# Designing a nanobody against a virulence factor domain-containing protein

The target is a virulence factor domain-containing protein from the FCB group, possibly just one domain of it.

Target sequence: MIGMAEQTTYQVLYWREIPAQIRVYANSRPKSYQLPERFQLKIDRIAMEEGLANTDAYLEQWRWTDKATREGEPEKVAQQLIEELSSD

Starting nanobody, numbered sequentially along the chain: EVQLVESGGGQVETGGSLRLSCQASGSDYFTAIAAWFRQRPGKEREFVATILTIGNKITYGSSVKGRFTISRDNAKSTVYLQMNSLKPEDTAVYYCYALFDHGNSWGQGTQVTVSS

This is the structural model for those sequences.
Amino acid sequence: MIGMAEQTTYQVLYWREIPAQIRVYANSRPKSYQLPERFQLKIDRIAMEEGLANTDAYLEQWRWTDKATREGEPEKVAQQLIEELSSD
Amino acid sequence: EVQLVESGGGQVETGGSLRLSCQASGSDYFTAIAAWFRQRPGKEREFVATILTIGNKITYGSSVKGRFTISRDNAKSTVYLQMNSLKPEDTAVYYCYALFDHGNSWGQGTQVTVSS
């Protein structure tokens, strides 16, 4: 039996334009993968420099992208996305 | 549409404790970010606590640090605020905030009143 290639649903969590986490959906359950630590450190530095820590303005800039799909197993799709987002 | 429902508010004497709960309506609730804010009488809304799933980061407002504890139970889609050593200045409407996979939402608020 020739199966179709697996499709993985995913979302990316951003603060402003800075990515922080990838969520993939396996069997309707989300699994989260972190981007390299430098991204969270960049977010923290900007929030501190702009006096946003502990404010609603900081929190409301976190957003998920719309759900999207990509061919591949969930773990491999997450690694591809991490590589792509990290090369920018 | 998912709504946030706060509970656990009420009246308590100075030095007392309360535990607030914030629960998403619906079976598929899964948050990356949750927070508590409060609005004291005649004041602007102010930050109380946040919890982020990224790095398991927890942050408190300076006036509540050491007295309040935010936590979450992912299996129940619930966020809690344990409030100890309550003071009259903690009297406020407490609001929860959460980021869902399709947007954010605020709860309707729950009143906490701390008597002298």

All structures and all effects on binding described here are computed, not measured.

## F30W/T50I/D101Y

Q: The binder's Phe30 rests against target Arg23 and Pro30, and its Thr50 against Leu59. Its Asp101 has a backbone hydrogen bond to target Gln11 and a salt bridge to Lys67. What happens when all three grow?

A: Predicted binding is weaker, and the starting design remains the current lead. No reliable binding pose emerges, so the blame cannot be apportioned.

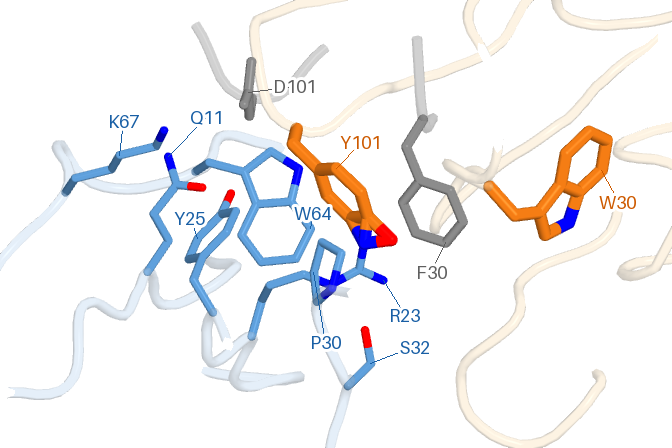
D101Y and F30W near target Gln11, Arg23, Pro30 and Lys67, with old side chains gray, new ones orange and target residues blue. The close-ups each come from a single predicted structure, whose polar contacts are dashed; the discussion ignores those that don't recur across predictions.

## D101P

Q: Can proline alone replace Asp101, the partner of target Gln11 and Lys67?

A: Here it is predicted to be damaging, and the pose becomes uncertain. The starting design may lean on the Lys67 salt bridge, which proline cannot make.

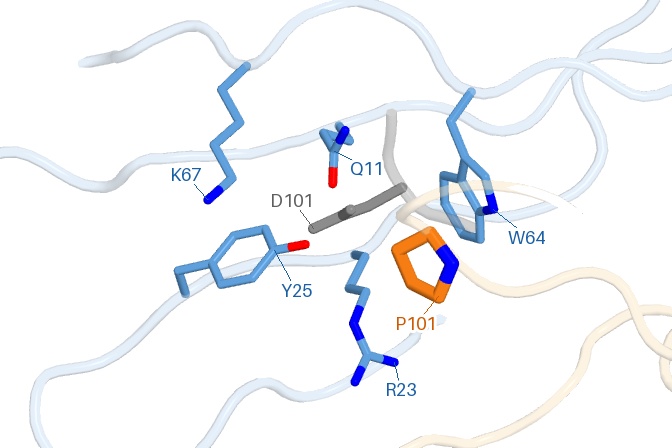
D101P beside target Gln11, Arg23, Trp64 and Lys67.

## D101Q

Q: What about glutamine, polar but uncharged, facing the same target residues?

A: This variant is less likely to bind, by the model, and has no dependable pose. Polarity alone apparently cannot stand in for aspartate in this background.

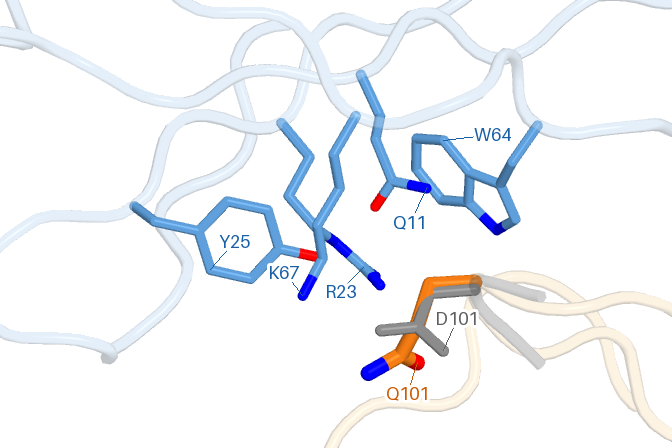
D101Q with target Gln11, Trp64 and Lys67.

## K57D/D101E

Q: Binder Lys57 forms a salt bridge with target Asp44, as Asp101 does with Lys67. What if the first charge is reversed and the second side chain lengthened?

A: Predicted binding is much weaker, with no convincing pose. Asp57 could repel target Asp44, though its effect cannot be separated from that of Glu101.

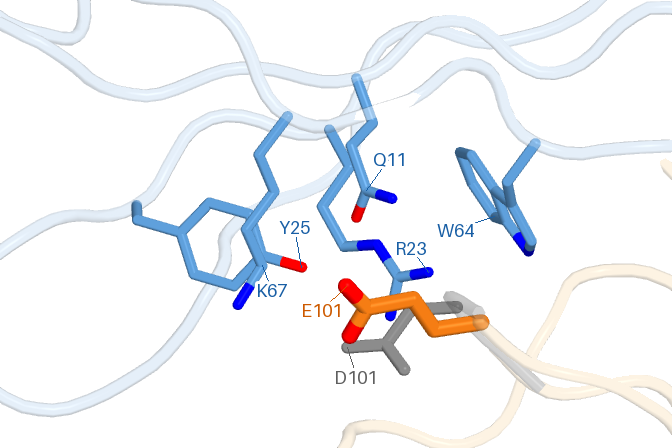
D101E near target Gln11, Arg23 and Lys67.

## I54V/D101R

Q: In CDR2, Ile54 lies against target Leu13, Gln21 and Trp62. How does shortening it combine with a positive charge in place of Asp101?

A: The pair is predicted to be severely damaging, and the model finds no trustworthy placement. Valine offers less packing surface, and arginine may be unwelcome near target Lys67. The starting design is still the current lead.

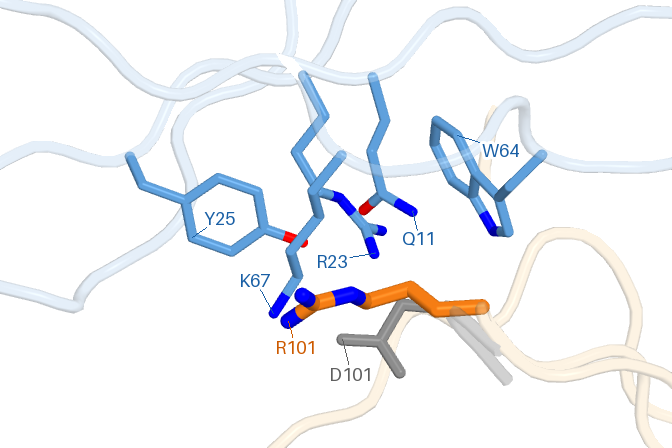
D101R, laid onto the earlier design's pose, near target Gln11, Arg23 and Lys67.

## G55F

Q: Gly55, also in CDR2, has no consistent contact with the target. What does an aromatic ring do here?

A: It is predicted to be advantageous, and G55F becomes the current lead. Phe55 packs against target Gln40 and Trp62, probably covering surface that glycine leaves bare. Binder Ile54 also gains a backbone hydrogen bond to target Gln34, and binder Leu99 reaches Arg63.

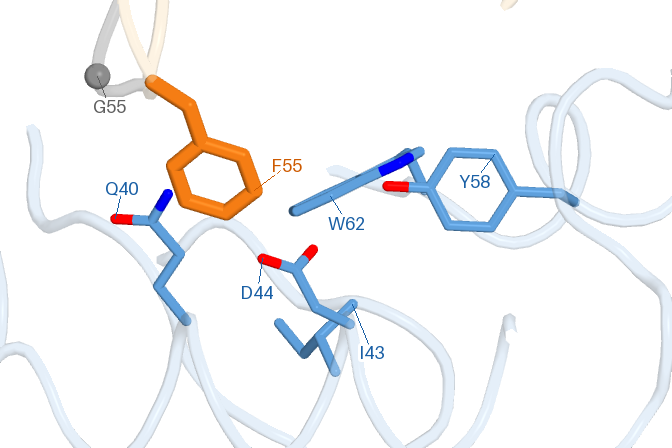
G55F among target Gln40, Ile43, Tyr58 and Trp62.

## L52Y/L99P

Q: Binder Leu52 only grazes target Tyr58, Leu59 and Trp62, while Leu99 in CDR3 sits on Trp62, Arg63 and Trp64. How do tyrosine and proline compare?

A: Predicted binding is weaker, so neither is kept. Tyr52 meets target Gln40, and Pro99 touches Trp62 and makes a backbone hydrogen bond to Trp64. But the pose moves, and binder Ile54 loses Leu13, Trp62 and its hydrogen bond to Gln34. Those losses plausibly outweigh the gains.

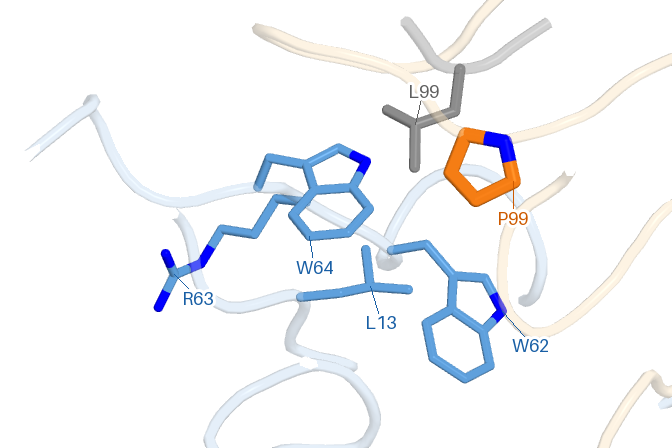
L99P with target Leu13, Trp62, Arg63 and Trp64.

## L52K/Y97V/D101N

Q: Binder Tyr97 packs against target Leu59 and Glu60 and hydrogen-bonds to the Leu59 backbone. What if it shrinks, the lightly engaged Leu52 turns positive, and Asp101 turns neutral opposite target Lys67?

A: The variant is far less likely to bind, by the model, and lacks a credible pose. Losing the tyrosine ring may matter, but no substitution is isolated.

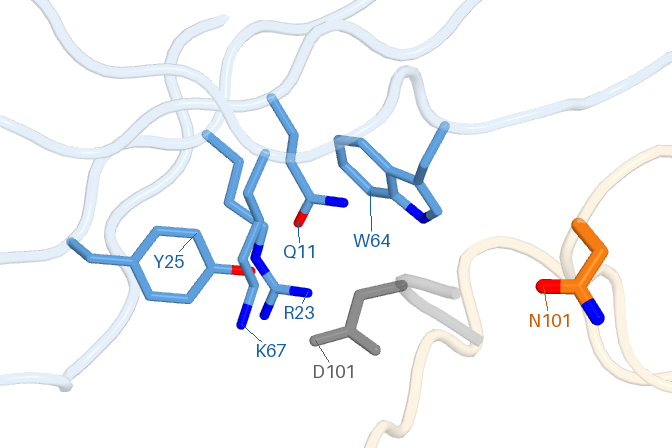
D101N, laid onto the earlier design's pose, beside target Gln11, Trp64 and Lys67.

## D101P with Phe55 in place

Q: Asp101 still engages target Gln11 and Lys67 in the current lead. How does proline fare in this background?

A: It is predicted to be tolerated, with little net change, and the current lead keeps Asp101. Pro101 preserves the backbone bond to Gln11 and trades the salt bridge for packing against target Arg23 and Trp64. Binder Arg45 gains a salt bridge to target Asp56, while contacts with Glu60 and Arg63 are lost. Phe55 may anchor the binder well enough to make the Lys67 bridge dispensable.

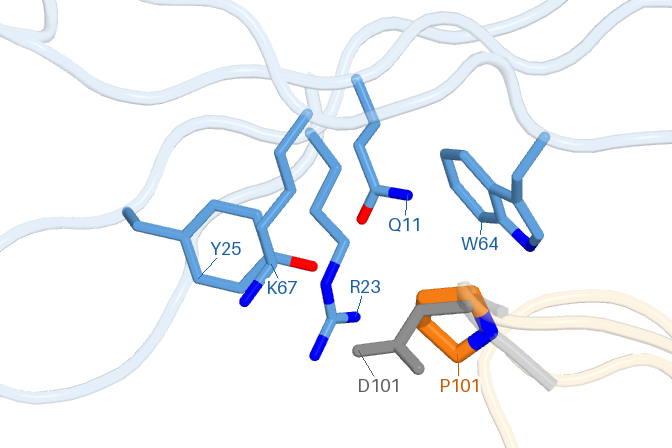
D101P near target Gln11, Arg23, Trp64 and Lys67.

## F30D/I33V/D101P

Q: In the current lead's CDR1, Phe30 no longer has a steady contact, and Ile33 touches target Trp62. What if both change while proline replaces Asp101 opposite Gln11 and Lys67?

A: Predicted binding is stronger, and all three carry forward. Asp30 forms a salt bridge with target Arg23, Val33 stays on Trp62, and Pro101 repeats its Gln11, Arg23 and Trp64 contacts. Since proline alone is neutral, the CDR1 changes probably contribute, perhaps through the new charge pair.

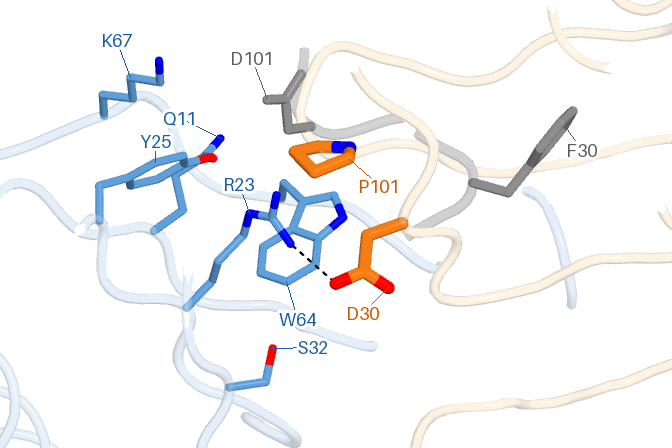
D101P and F30D around target Gln11, Arg23 and Trp64.

## D30N/F55S/Y97D

Q: Binder Asp30 pairs with target Arg23, Phe55 covers Ala20, Gln40 and Trp62, and Tyr97 leans on Leu59. Can small polar residues do these jobs?

A: The set is predicted to be highly damaging, leaving no reliable pose. It removes a charge and both rings, and puts an acid near target Asp56 and Glu60. Any of these could be responsible.

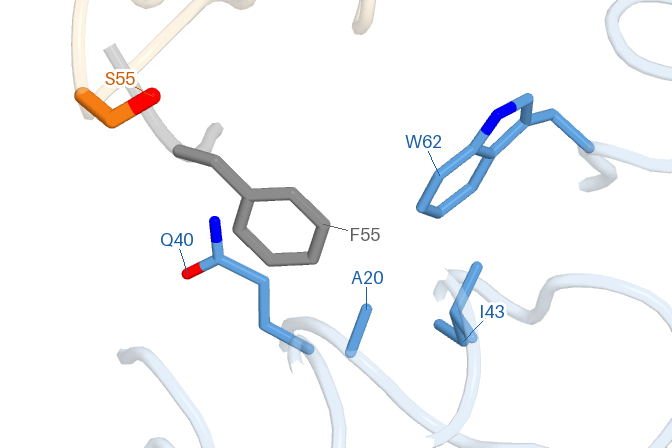
F55S, laid onto the earlier design's pose, with target Ala20, Gln40 and Trp62.

## Y29P/A32S

Q: Binder Tyr29 makes no lasting target contact, and Ala32 touches target Leu13. What follows from proline and serine?

A: This variant is more likely to bind, by the model, and takes over as the current lead. Ser32 hydrogen-bonds to target Trp64. Binder Asp28 gains a salt bridge to target Arg23 and Tyr97 regains Glu60, although binder Arg45 and Leu52 lose Asp56 and Trp62, respectively. Pro29 has no steady contact either, so any help from it may come through shaping CDR1.

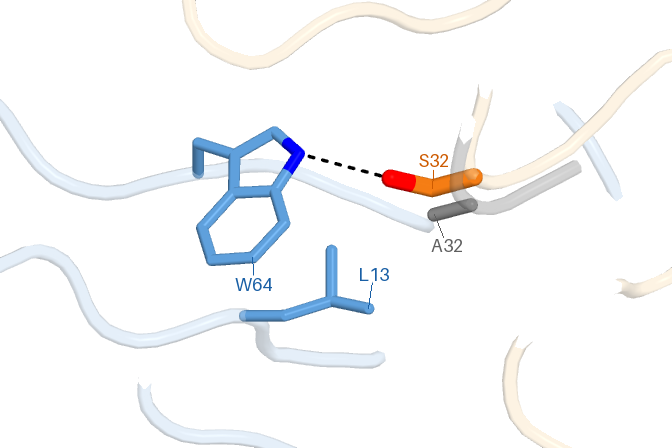
A32S beside target Leu13 and Trp64.

## V33I/I54L/F55P

Q: Binder Val33, Ile54 and Phe55 all touch target Trp62, and Ile54 also bonds through its backbone to Gln34. Will other nonpolar shapes serve?

A: Predicted binding is much weaker, and the current lead stands. Ile33 keeps Trp62, but Leu54 moves to target Gln21, Ser32 and Tyr33, and Pro55 to Gln34 and Gln40. With both off Trp62, a likely lesson is that shape matters here as well as hydrophobicity.

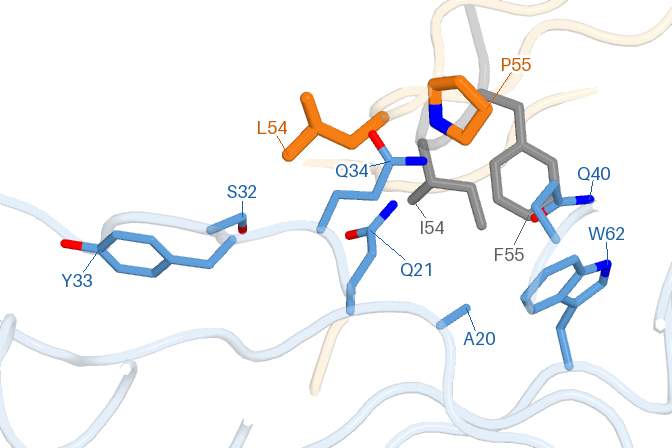
I54L and F55P among target Gln21, Gln34, Gln40 and Trp62.

## L99R

Q: Binder Leu99 contacts target Trp62 and Trp64. Can arginine, which often stacks on aromatic rings, take its place?

A: On its own, this substitution is predicted to be severely damaging, and no convincing pose remains. A long, charged side chain probably fits poorly in this nonpolar patch.

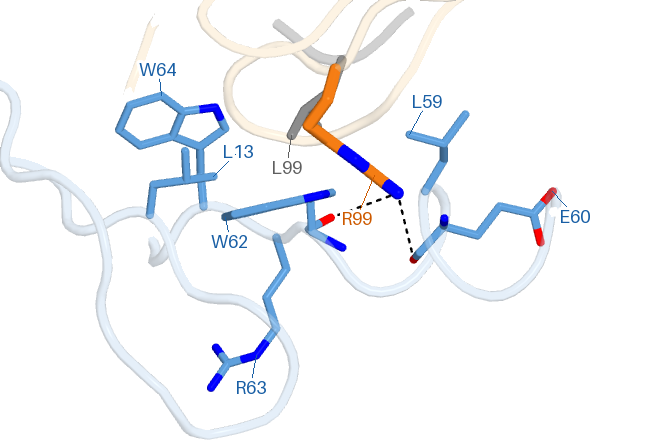
L99R near target Leu13, Trp62, Arg63 and Trp64.

## Y97R/P101M

Q: Binder Tyr97 rests on target Leu59 and Glu60, while Pro101 engages Gln11, Arg23 and Trp64. What do longer, flexible side chains bring?

A: The variant is far less likely to bind, by the model. Arg97 does form salt bridges with target Asp56 and Glu60, but Met101 only brushes Trp64. CDR1 also loses the Asp28 salt bridge and the Ser32 hydrogen bond. The new charge pairs seem not to compensate for loosening the Arg23 and Trp64 side of the interface.

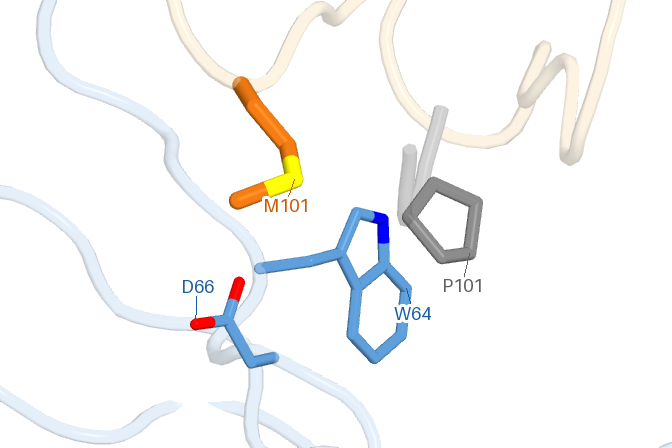
P101M, with the old binder laid onto the new pose, near target Trp64 and Asp66.

## F55Y

Q: Binder Phe55 sits against target Ala20, Gln40 and Trp62. What does adding a hydroxyl do?

A: Predicted binding is weaker, so phenylalanine stays. Tyr55 keeps Gln40 and Trp62 but loses Ala20, and binder Pro101 slips off target Trp64, although the Arg45 bridge to target Asp56 returns. The hydroxyl may be too bulky or polar for the space by Ala20.

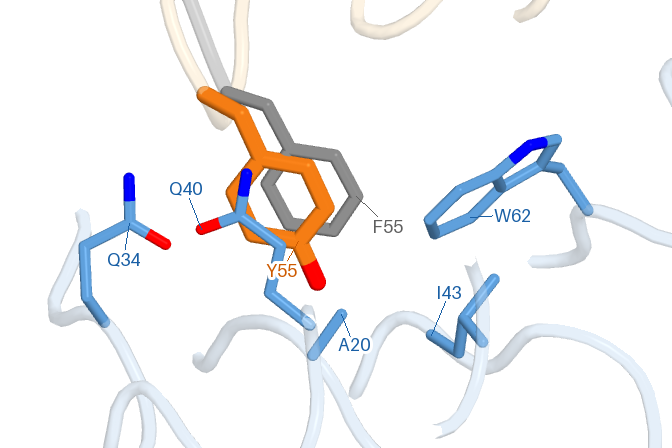
F55Y with target Ala20, Gln34, Gln40 and Trp62.

## V33T/F100I

Q: Binder Val33 touches target Trp62, and Phe100 just skims Trp64. How do threonine and isoleucine fare?

A: Together they are predicted to be highly damaging and are not adopted. Thr33 leaves Trp62 and only grazes target Leu59. Ile100 gains a backbone hydrogen bond to Trp64, but binder Ser32 loses its bond there, and Pro101 loses its packing on Arg23 and Trp64. Threonine's polarity or a reshaped CDR3 could be the cause.

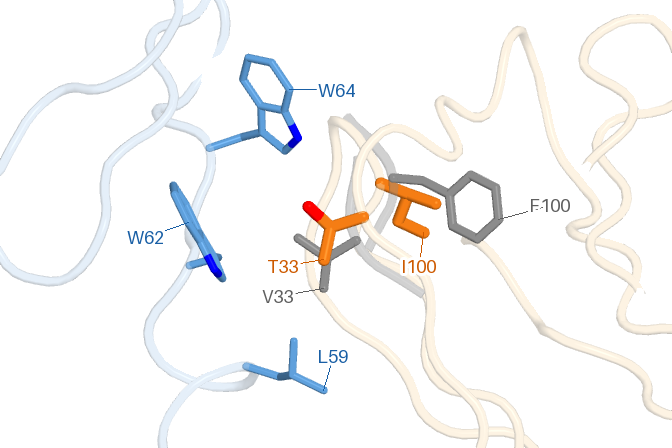
V33T and F100I beside target Leu59, Trp62 and Trp64.

## What this target wants from a binder

The best design carries Y29P/F30D/A32S/I33V/G55F/D101P. Its predicted binding is much stronger than that of the starting design, and its modelled interface is moderately confident.

Final sequence: EVQLVESGGGQVETGGSLRLSCQASGSDPDTSVAAWFRQRPGKEREFVATILTIFNKITYGSSVKGRFTISRDNAKSTVYLQMNSLKPEDTAVYYCYALFPHGNSWGQGTQVTVSS

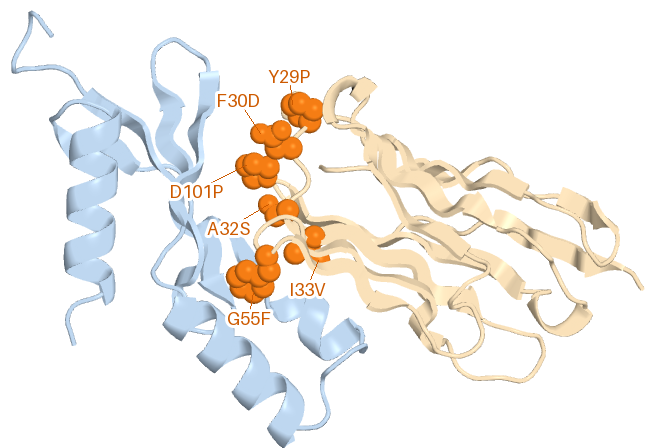
The final complex, with the target pale blue, the binder pale orange and side chains that differ from the start as orange spheres.

The predictions favor nonpolar cover for target Trp62 and Trp64, supplied by binder Val33, Ile54, Phe55 and Leu99. Single substitutions give the clearest evidence: phenylalanine is preferred over glycine or tyrosine at 55, and leucine over arginine at 99.

Around that core, they favor acidic residues at binder positions 28 and 30 facing target Arg23, and a small hydrogen-bonding residue at 32 for Trp64. Proline at 101 suits Arg23 and Trp64 once Phe55 is present. The binder's aromatic Phe37, Tyr97 and Trp106 cover the target stretch from Thr55 to Glu60, and Phe47 meets Asn54. Of these, only Tyr97 is varied, always in combination and never with a predicted gain.

The predictions argue against putting charge into the tryptophan patch, pulling CDR2 off Trp62, or gaining a new salt bridge or hydrogen bond at the expense of established contacts with Arg23 and Trp64.